# A nanobody against a Bacteroidota acylphosphatase

The surface that this binder covers on a Bacteroidota acylphosphatase consists of one side of a helix, the loop that follows it and parts of the neighbouring strands. It presents a mixture of nonpolar, polar and charged groups.

Target sequence: MLRHYNITVKGRVQGVAFRFNAQAEASKLDLTGYVKNLADGDVYIEAEGDEEKINKFINWCYVGPRLAQVQEVIAEESETKGFQTFELKR

The binder is a nanobody (VHH) of 114 residues, with the starting sequence: QVQLQESGGGLVQAGGSLRLSCAASGSIDPNMVMGWYRQAPGKQREFVAISFSDLNKTAGSVKGRFTISRDNAKNTVYLQMNSLEPEDTAVYYCNVPYQRRRYWGQGTQVTVSA

In silico complex, binder last:
Amino acid sequence: MLRHYNITVKGRVQGVAFRFNAQAEASKLDLTGYVKNLADGDVYIEAEGDEEKINKFINWCYVGPRLAQVQEVIAEESETKGFQTFELKR
Amino acid sequence: QVQLQESGGGLVQAGGSLRLSCAASGSIDPNMVMGWYRQAPGKQREFVAISFSDLNKTAGSVKGRFTISRDNAKNTVYLQMNSLEPEDTAVYYCNVPYQRRRYWGQGTQVTVSA
């Protein structure tokens, strides 16, 4: 069943290649959506796909790439938007 | 559901060491993320360390003094705390994010006296 989650990642998460690694991880899990940096220092993600694979992706967000130090991950289910790819946004 | 049992806190003099343990039980995955956070009085809970698969990370403020390790056979994560300083005084919480939920232990008090 196709699910959609809005995910906010807080901590030392910008400038550590988070977006590139999130795109790679989401692609491995067959998820669509996007990842972008927010002005407040957070990383924001919308992810769509299979619920089990979204759960694995959210767990990965708590870890992040080698240099990330994740303080918090906030995930909220929302309506599907029908993303076709997983984009890295500026 | 996941249940977490922390141990190893206590009172220690500055420069001393403590080892915290957190054993996970219940509906657990051998590859789940396990970590440590701490909260000092009047401050927000902050990241200390996390272990996932081959990856271990520690916060910059404790780099070189704290080491996270894991015994997968016991589903237990450890925090070795060396060269403790009064600013390390806090309640230390074990944390396991699992299936869109974040499970916390009850916390163990670490107090470092001058």

All structures and outcomes described here are model predictions, and none comes from an experiment. Residues are numbered sequentially along each chain, not by an antibody scheme. Each step edits the best design so far, called the baseline, and is judged against it.

## Step 1: Ile50Val + Phe52Tyr

These edits shorten one side chain in the binder's CDR2 and add a hydroxyl to another. The starting design cannot be placed reliably on the target, so neither old residue has assignable contacts.

Predicted affinity stays about level, and the baseline stands. The variant's placement is also uncertain, leaving no structure to interpret.

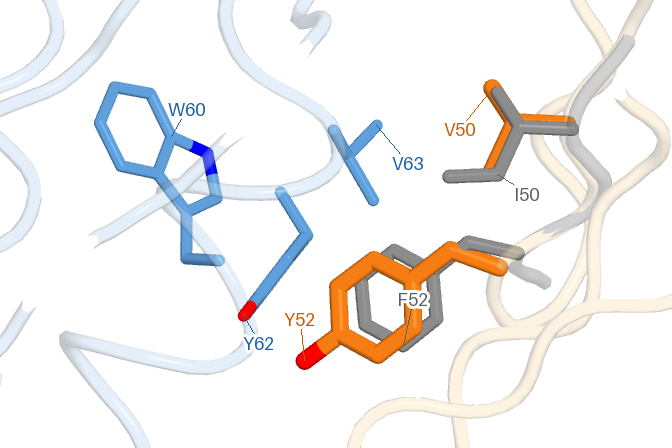
Ile50Val + Phe52Tyr with target Trp60, Tyr62 and Val63, showing old side chains in gray, new ones in orange and target residues in blue. Throughout, dashed lines are the polar contacts of just the one model drawn; only those that persist from model to model count as bonds in the text.

## Step 2: Arg100Met

In CDR3, neutral methionine replaces a positively charged arginine whose partners are undefined.

Set against the baseline, the variant is about equal in computed binding and is not kept. It still has no dependable binding mode, so the tie says little about this position.

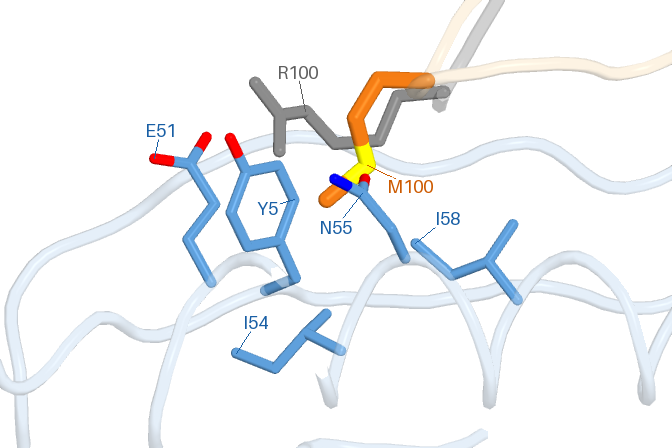
Arg100Met with target Tyr5, Glu51, Ile54, Asn55 and Ile58.

## Step 3: Met32Asp

A short, acidic side chain replaces Met32 of CDR1, for which no contacts can be assigned.

The predicted outcome is a loss of affinity, and methionine stays. With neither design docked convincingly, contacts cannot explain the loss.

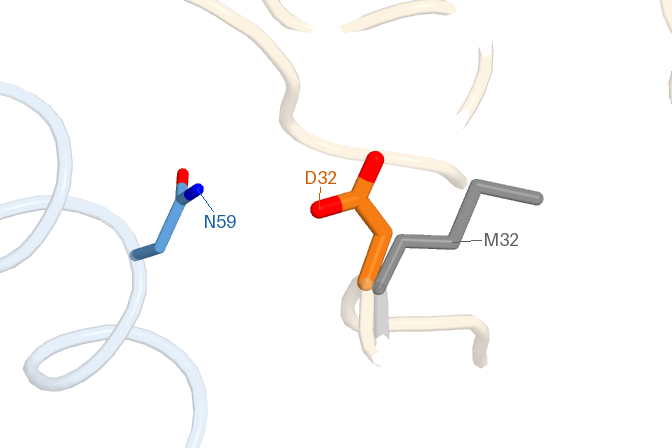
Met32Asp with target Asn59.

## Step 4: Phe52Leu + Pro97Val

Leucine replaces an aromatic residue in CDR2, and valine replaces a proline in CDR3. Neither old residue has an established partner.

Introducing the pair increases predicted affinity, and both edits enter the baseline. The binder now takes a well-defined position, with Leu52 against target Asn59 and Val63, and Val97 against target Tyr62. Modest aliphatic side chains plausibly fit this helix face, although the two contributions cannot be separated.

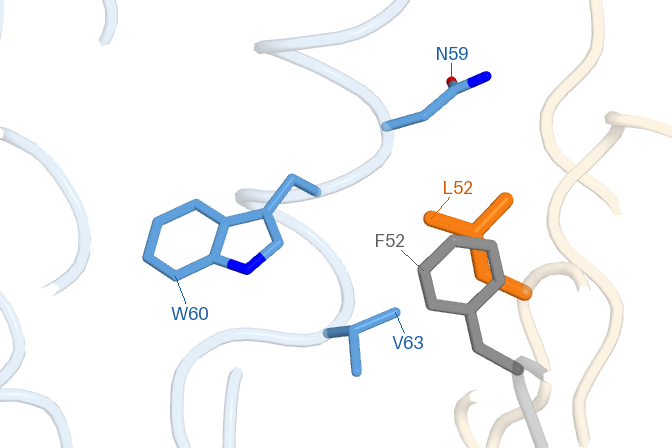
Phe52Leu with target Asn59, Trp60 and Val63.

## Step 5: Val33Pro

Val33 of CDR1, which rests against target Asn59 and Tyr62, becomes proline.

The expected effect is stronger binding, and the edit is carried forward. Pro33 keeps only the Asn59 contact, while the binder's framework residue Tyr37 gains a hydrogen bond to the backbone of target Val70. The compact, rigid ring may let the neighbouring framework settle more favorably on the target.

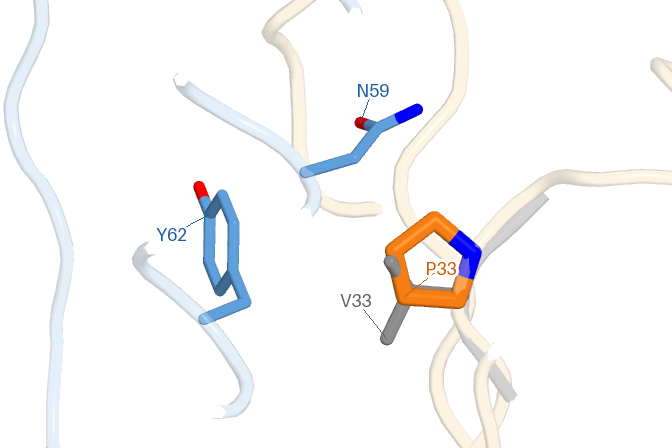
Val33Pro with target Asn59 and Tyr62.

## Step 6: Leu55Pro

Leu55 of CDR2, which lies against target Val63, becomes proline.

We would expect this variant to bind more weakly than the baseline, so leucine stays. Pro55 only grazes Val63. The reduced nonpolar contact is a likely cause, and proline's restricted backbone may also suit this loop poorly.

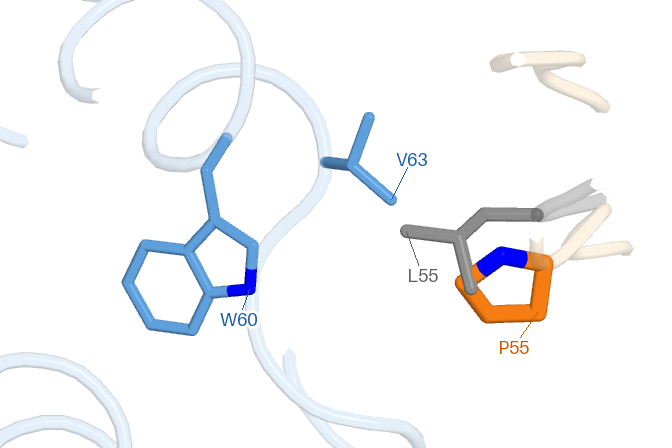
Leu55Pro with target Trp60 and Val63.

## Step 7: Leu52Trp + Arg102His

Leu52 of CDR2, in contact with target Asn59 and Val63, becomes tryptophan. Arg102 of CDR3, beside target Tyr62, becomes histidine.

Predicted affinity decreases sharply, and neither edit is kept. Both new residues retain those partners, and Trp52 also reaches target Trp60. Elsewhere, binder Lys57 meets target Arg66, while binder Arg100 loses its packing against target Asn55. The bulky indole may disturb the fit despite the added contacts, but the histidine could also be responsible.

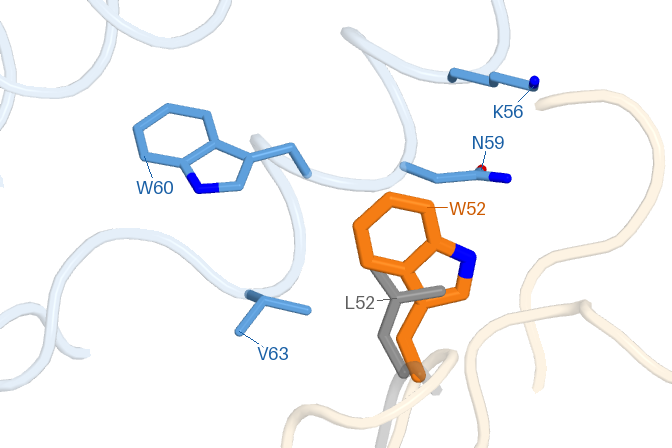
Leu52Trp with target Lys56, Asn59, Trp60 and Val63.

## Step 8: Lys57Gly

Lys57 of CDR2 hydrogen bonds to the backbone of target Val63, Pro65 and Ala68. The edit removes its side chain.

Compared with the baseline, modelled binding is far inferior, and lysine stays. Gly57 makes no lasting contact, and binder Tyr37 parts from target Gln71. Carbonyl oxygens at the end of a helix make a good site for an ammonium group, so the edit probably removes an anchor.

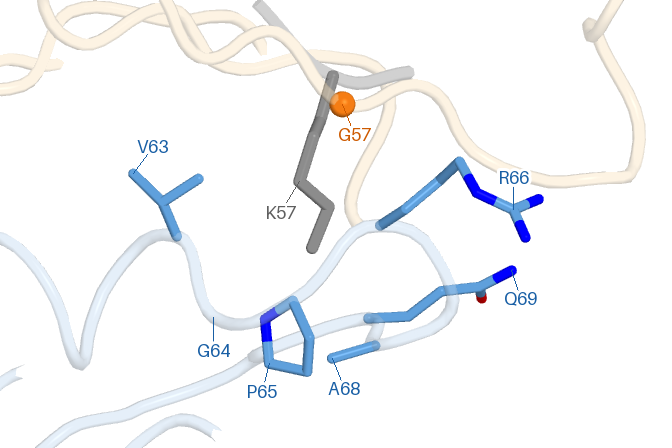
Lys57Gly with target Val63, Gly64, Pro65, Arg66, Ala68 and Gln69.

## Step 9: Pro30Ser

Serine replaces Pro30, a CDR1 residue with no persistent target contact.

The prediction is essentially no change in affinity, and the baseline stands. Ser30 also stays clear of the target, which probably explains the tie. Elsewhere, binder Arg100 gains a backbone hydrogen bond with target Tyr62, and binder Leu55 leaves target Val63. Binder Lys57 touches target Arg66, and binder Lys63 brings a like charge near it. These shifts have no evident net effect.

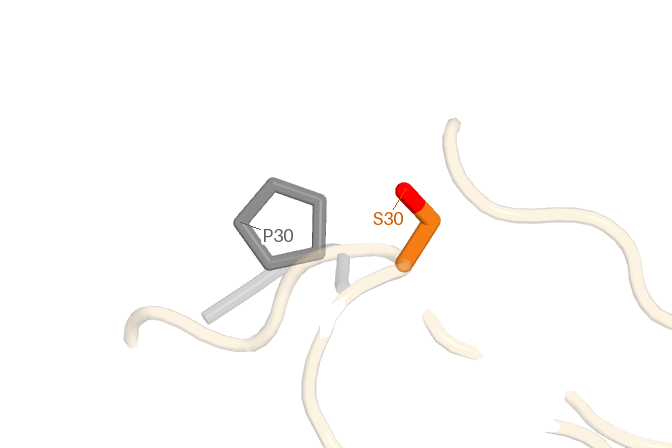
Pro30Ser, with no target residue near enough to be drawn.

## Step 10: Thr58Tyr + Arg100Ser

Thr58 of CDR2, which has no regular partner, becomes tyrosine, and Arg100 of CDR3 becomes serine. The arginine lies along target Tyr5, Asn55 and Ile58, hydrogen bonds to Tyr5 and Asn55, and forms a salt bridge with target Glu51.

Introducing these edits lowers predicted affinity, and both are dropped. Binder Tyr58 finds no partner. Ser100 keeps the Asn55 hydrogen bond and the Ile58 contact but loses Tyr5 and Glu51. Binder Tyr37 and Leu52 also lose contacts, and binder Lys63 nears the like-charged target Arg66. Serine's short reach is a plausible cause, though the step does not isolate it.

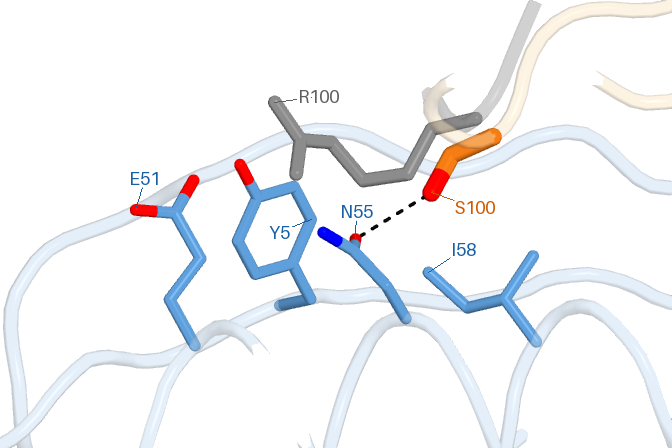
Arg100Ser with target Tyr5, Glu51, Asn55 and Ile58.

## Step 11: Ile50Val

Ile50 of CDR2 touches target Tyr62 and Val63. Valine, now tried alone, is one carbon smaller.

Binding is expected to be neither stronger nor weaker, so isoleucine stays. Val50 keeps Val63 but loses Tyr62. Among other shifts, binder Pro33 reaches target Val63, and binder Arg100 loses its salt bridge. Neighbouring residues may compensate for the smaller side chain.

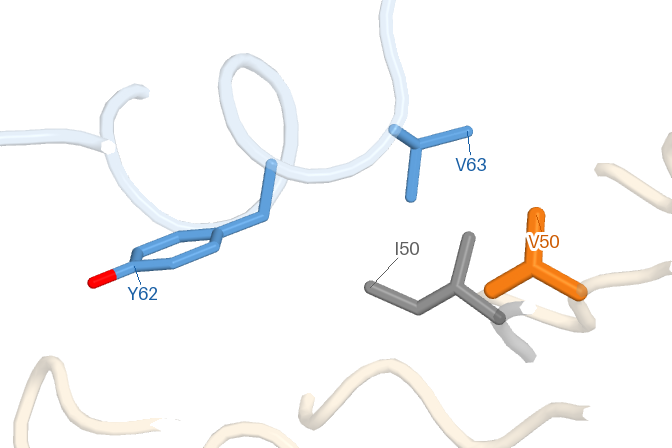
Ile50Val with target Tyr62 and Val63.

## Step 12: Arg100Lys

Binder Arg100 engages target Tyr5, Glu51, Asn55 and Ile58. Lysine keeps the charge but replaces the flat guanidinium with an ammonium group.

We would expect this variant to bind more strongly, and it becomes the baseline. Lys100 retains the packing, the Glu51 salt bridge and the Asn55 hydrogen bond. The hydrogen bond to Tyr5 disappears, as does the contact of binder Tyr37 with target Gln71. The contacts alone do not explain the gain, but a slimmer side chain may fit more easily.

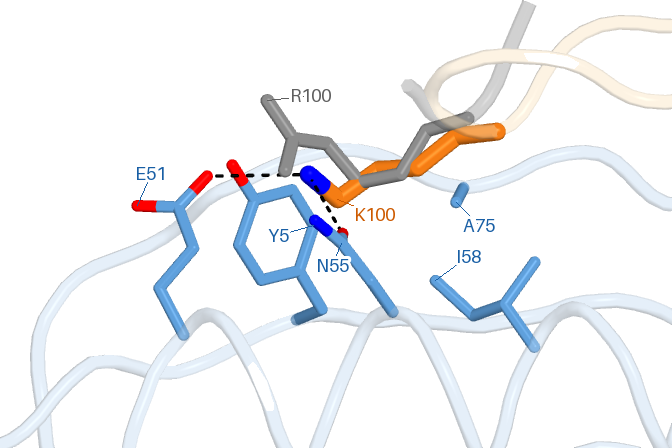
Arg100Lys with target Tyr5, Glu51, Asn55, Ile58 and Ala75.

## Step 13: Arg102Pro

Proline replaces Arg102 of CDR3, which leans on target Tyr62 and hydrogen bonds to the backbone of target Gln71.

Predicted affinity increases, and the edit joins the baseline. Pro102 only brushes Tyr62, but in the binder's framework Tyr37 regains its contact with Gln71, and Phe47 forms a backbone hydrogen bond with the same residue. Removing the arginine may give the framework better access to this strand, and proline may also stiffen CDR3.

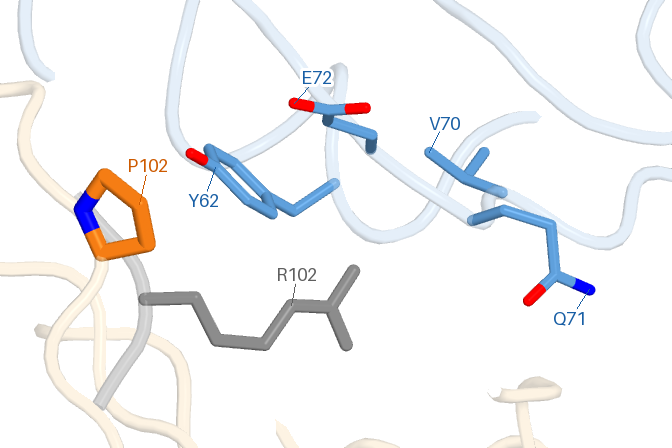
Arg102Pro with target Tyr62, Val70, Gln71 and Glu72.

## Step 14: Lys57His + Val97Trp

Binder Lys57, which hydrogen bonds to the backbone of target Val63, Gly64, Pro65 and Ala68 and touches Val63 and Arg66, becomes histidine. Binder Val97, against target Tyr62, becomes tryptophan.

Set against the baseline, computed binding is far inferior, and both edits are discarded. The binder can no longer be placed with confidence. Histidine probably lacks lysine's reach, and tryptophan may crowd the helix, so either or both could account for the loss.

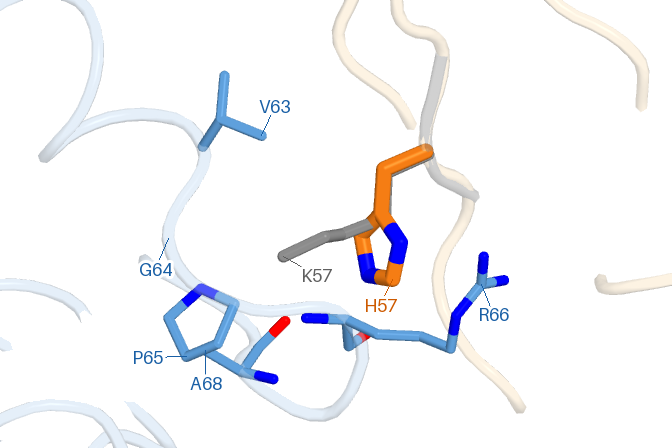
Lys57His, laid onto the earlier design's pose, with target Val63, Gly64, Pro65, Arg66 and Ala68.

## Step 15: Pro33Thr + Lys100Tyr

Threonine replaces binder Pro33, which touches target Asn59. Tyrosine replaces binder Lys100, which engages target Tyr5, Glu51, Asn55 and Ile58.

The predicted outcome is a large loss of affinity, and the baseline stands. Yet Thr33 adds hydrogen bonds to Asn59, which binder Val97 now also touches, and Tyr100 reaches target Ile54 and trades the Glu51 salt bridge for hydrogen bonds. These contacts do not account for so large a loss. Lost rigidity at binder position 33 or excess bulk at 100 might.

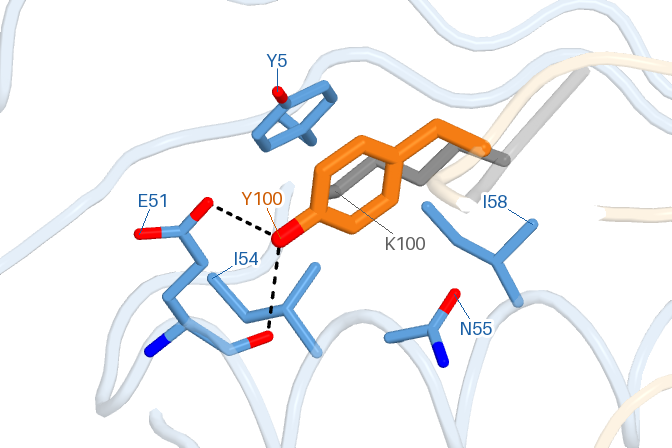
Lys100Tyr with target Tyr5, Glu51, Ile54, Asn55 and Ile58.

## Step 16: Lys100Met

Binder Lys100, salt-bridged to target Glu51 and lying along target Tyr5, Asn55 and Ile58, becomes an uncharged residue of similar shape.

Introducing methionine leaves predicted affinity about unchanged, so lysine stays. Met100 touches the same residues plus target Ile54 and makes a backbone hydrogen bond with Asn55. Added packing may offset the lost salt bridge, which suggests that a long, slender shape matters more here than charge.

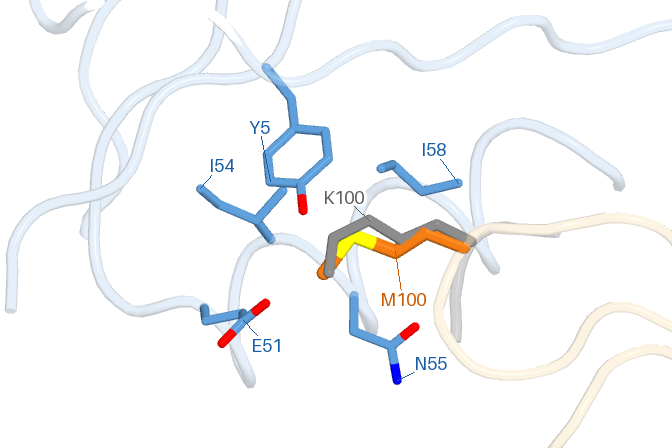
Lys100Met with target Tyr5, Glu51, Ile54, Asn55 and Ile58.

## Step 17: Pro33Ile

Pro33 of CDR1, resting on target Asn59, becomes the larger, beta-branched isoleucine.

The expected effect is much weaker binding, and proline stays. Ile33 touches target Asn59 and Tyr62, as valine does, and binder Tyr37 loses its hydrogen bond to the backbone of target Val70. This reversal of step 5 suggests that proline helps seat the framework.

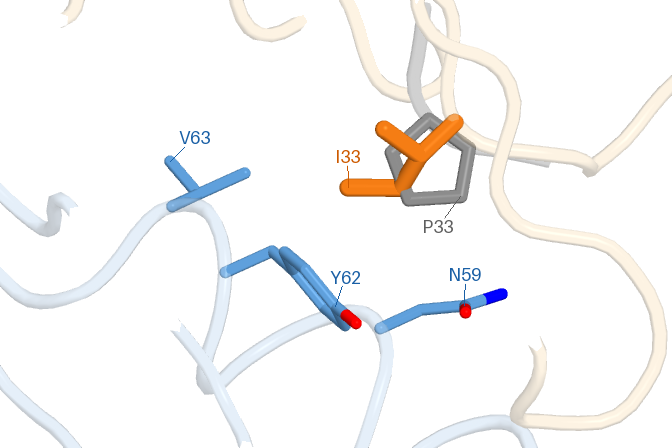
Pro33Ile with target Asn59, Tyr62 and Val63.

## Val33Pro + Phe52Leu + Pro97Val + Arg100Lys + Arg102Pro

The best design overall is the baseline reached in step 13. It has a confidently modelled interface and is predicted to bind far better than the starting design.

Final sequence: QVQLQESGGGLVQAGGSLRLSCAASGSIDPNMPMGWYRQAPGKQREFVAISLSDLNKTAGSVKGRFTISRDNAKNTVYLQMNSLEPEDTAVYYCNVVYQKRPYWGQGTQVTVSA

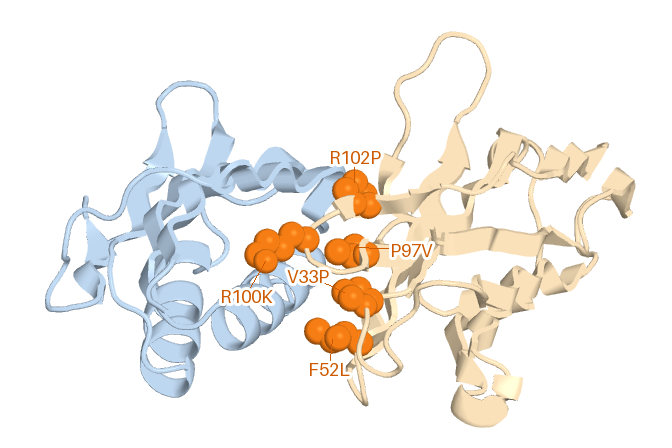
The whole final complex, with the target in pale blue, the binder in pale orange and side chains that differ from the start as orange spheres.

## What this target wants from a binder

Along the helix, the predictions favor modest nonpolar side chains. Binder Pro33, Ile50, Leu52 and Val97 together cover target Asn59, Tyr62 and Val63, and valine is tolerated at position 50. On one side of this patch, binder Lys57 bonds to the backbone of the helix end and loop. On the other, binder position 100 does best with a long, slim side chain, lysine or methionine, beside target Tyr5, Glu51, Asn55 and Ile58. Framework Tyr37 and Phe47 engage the target strand from Gln69 to Gln71, apparently helped by prolines at binder positions 33 and 102.

In the binder, the predictions disfavor removing the Lys57 side chain, valine or isoleucine at 33, proline at 55 and, in the starting design, aspartate at 32. Large aromatics at 52, 97 and 100, histidine at 57 and serine at 100 are also suspect, although each appears only alongside another edit. Overall, the predictions favor side chains that let the whole binder sit well over those that merely touch more of the target.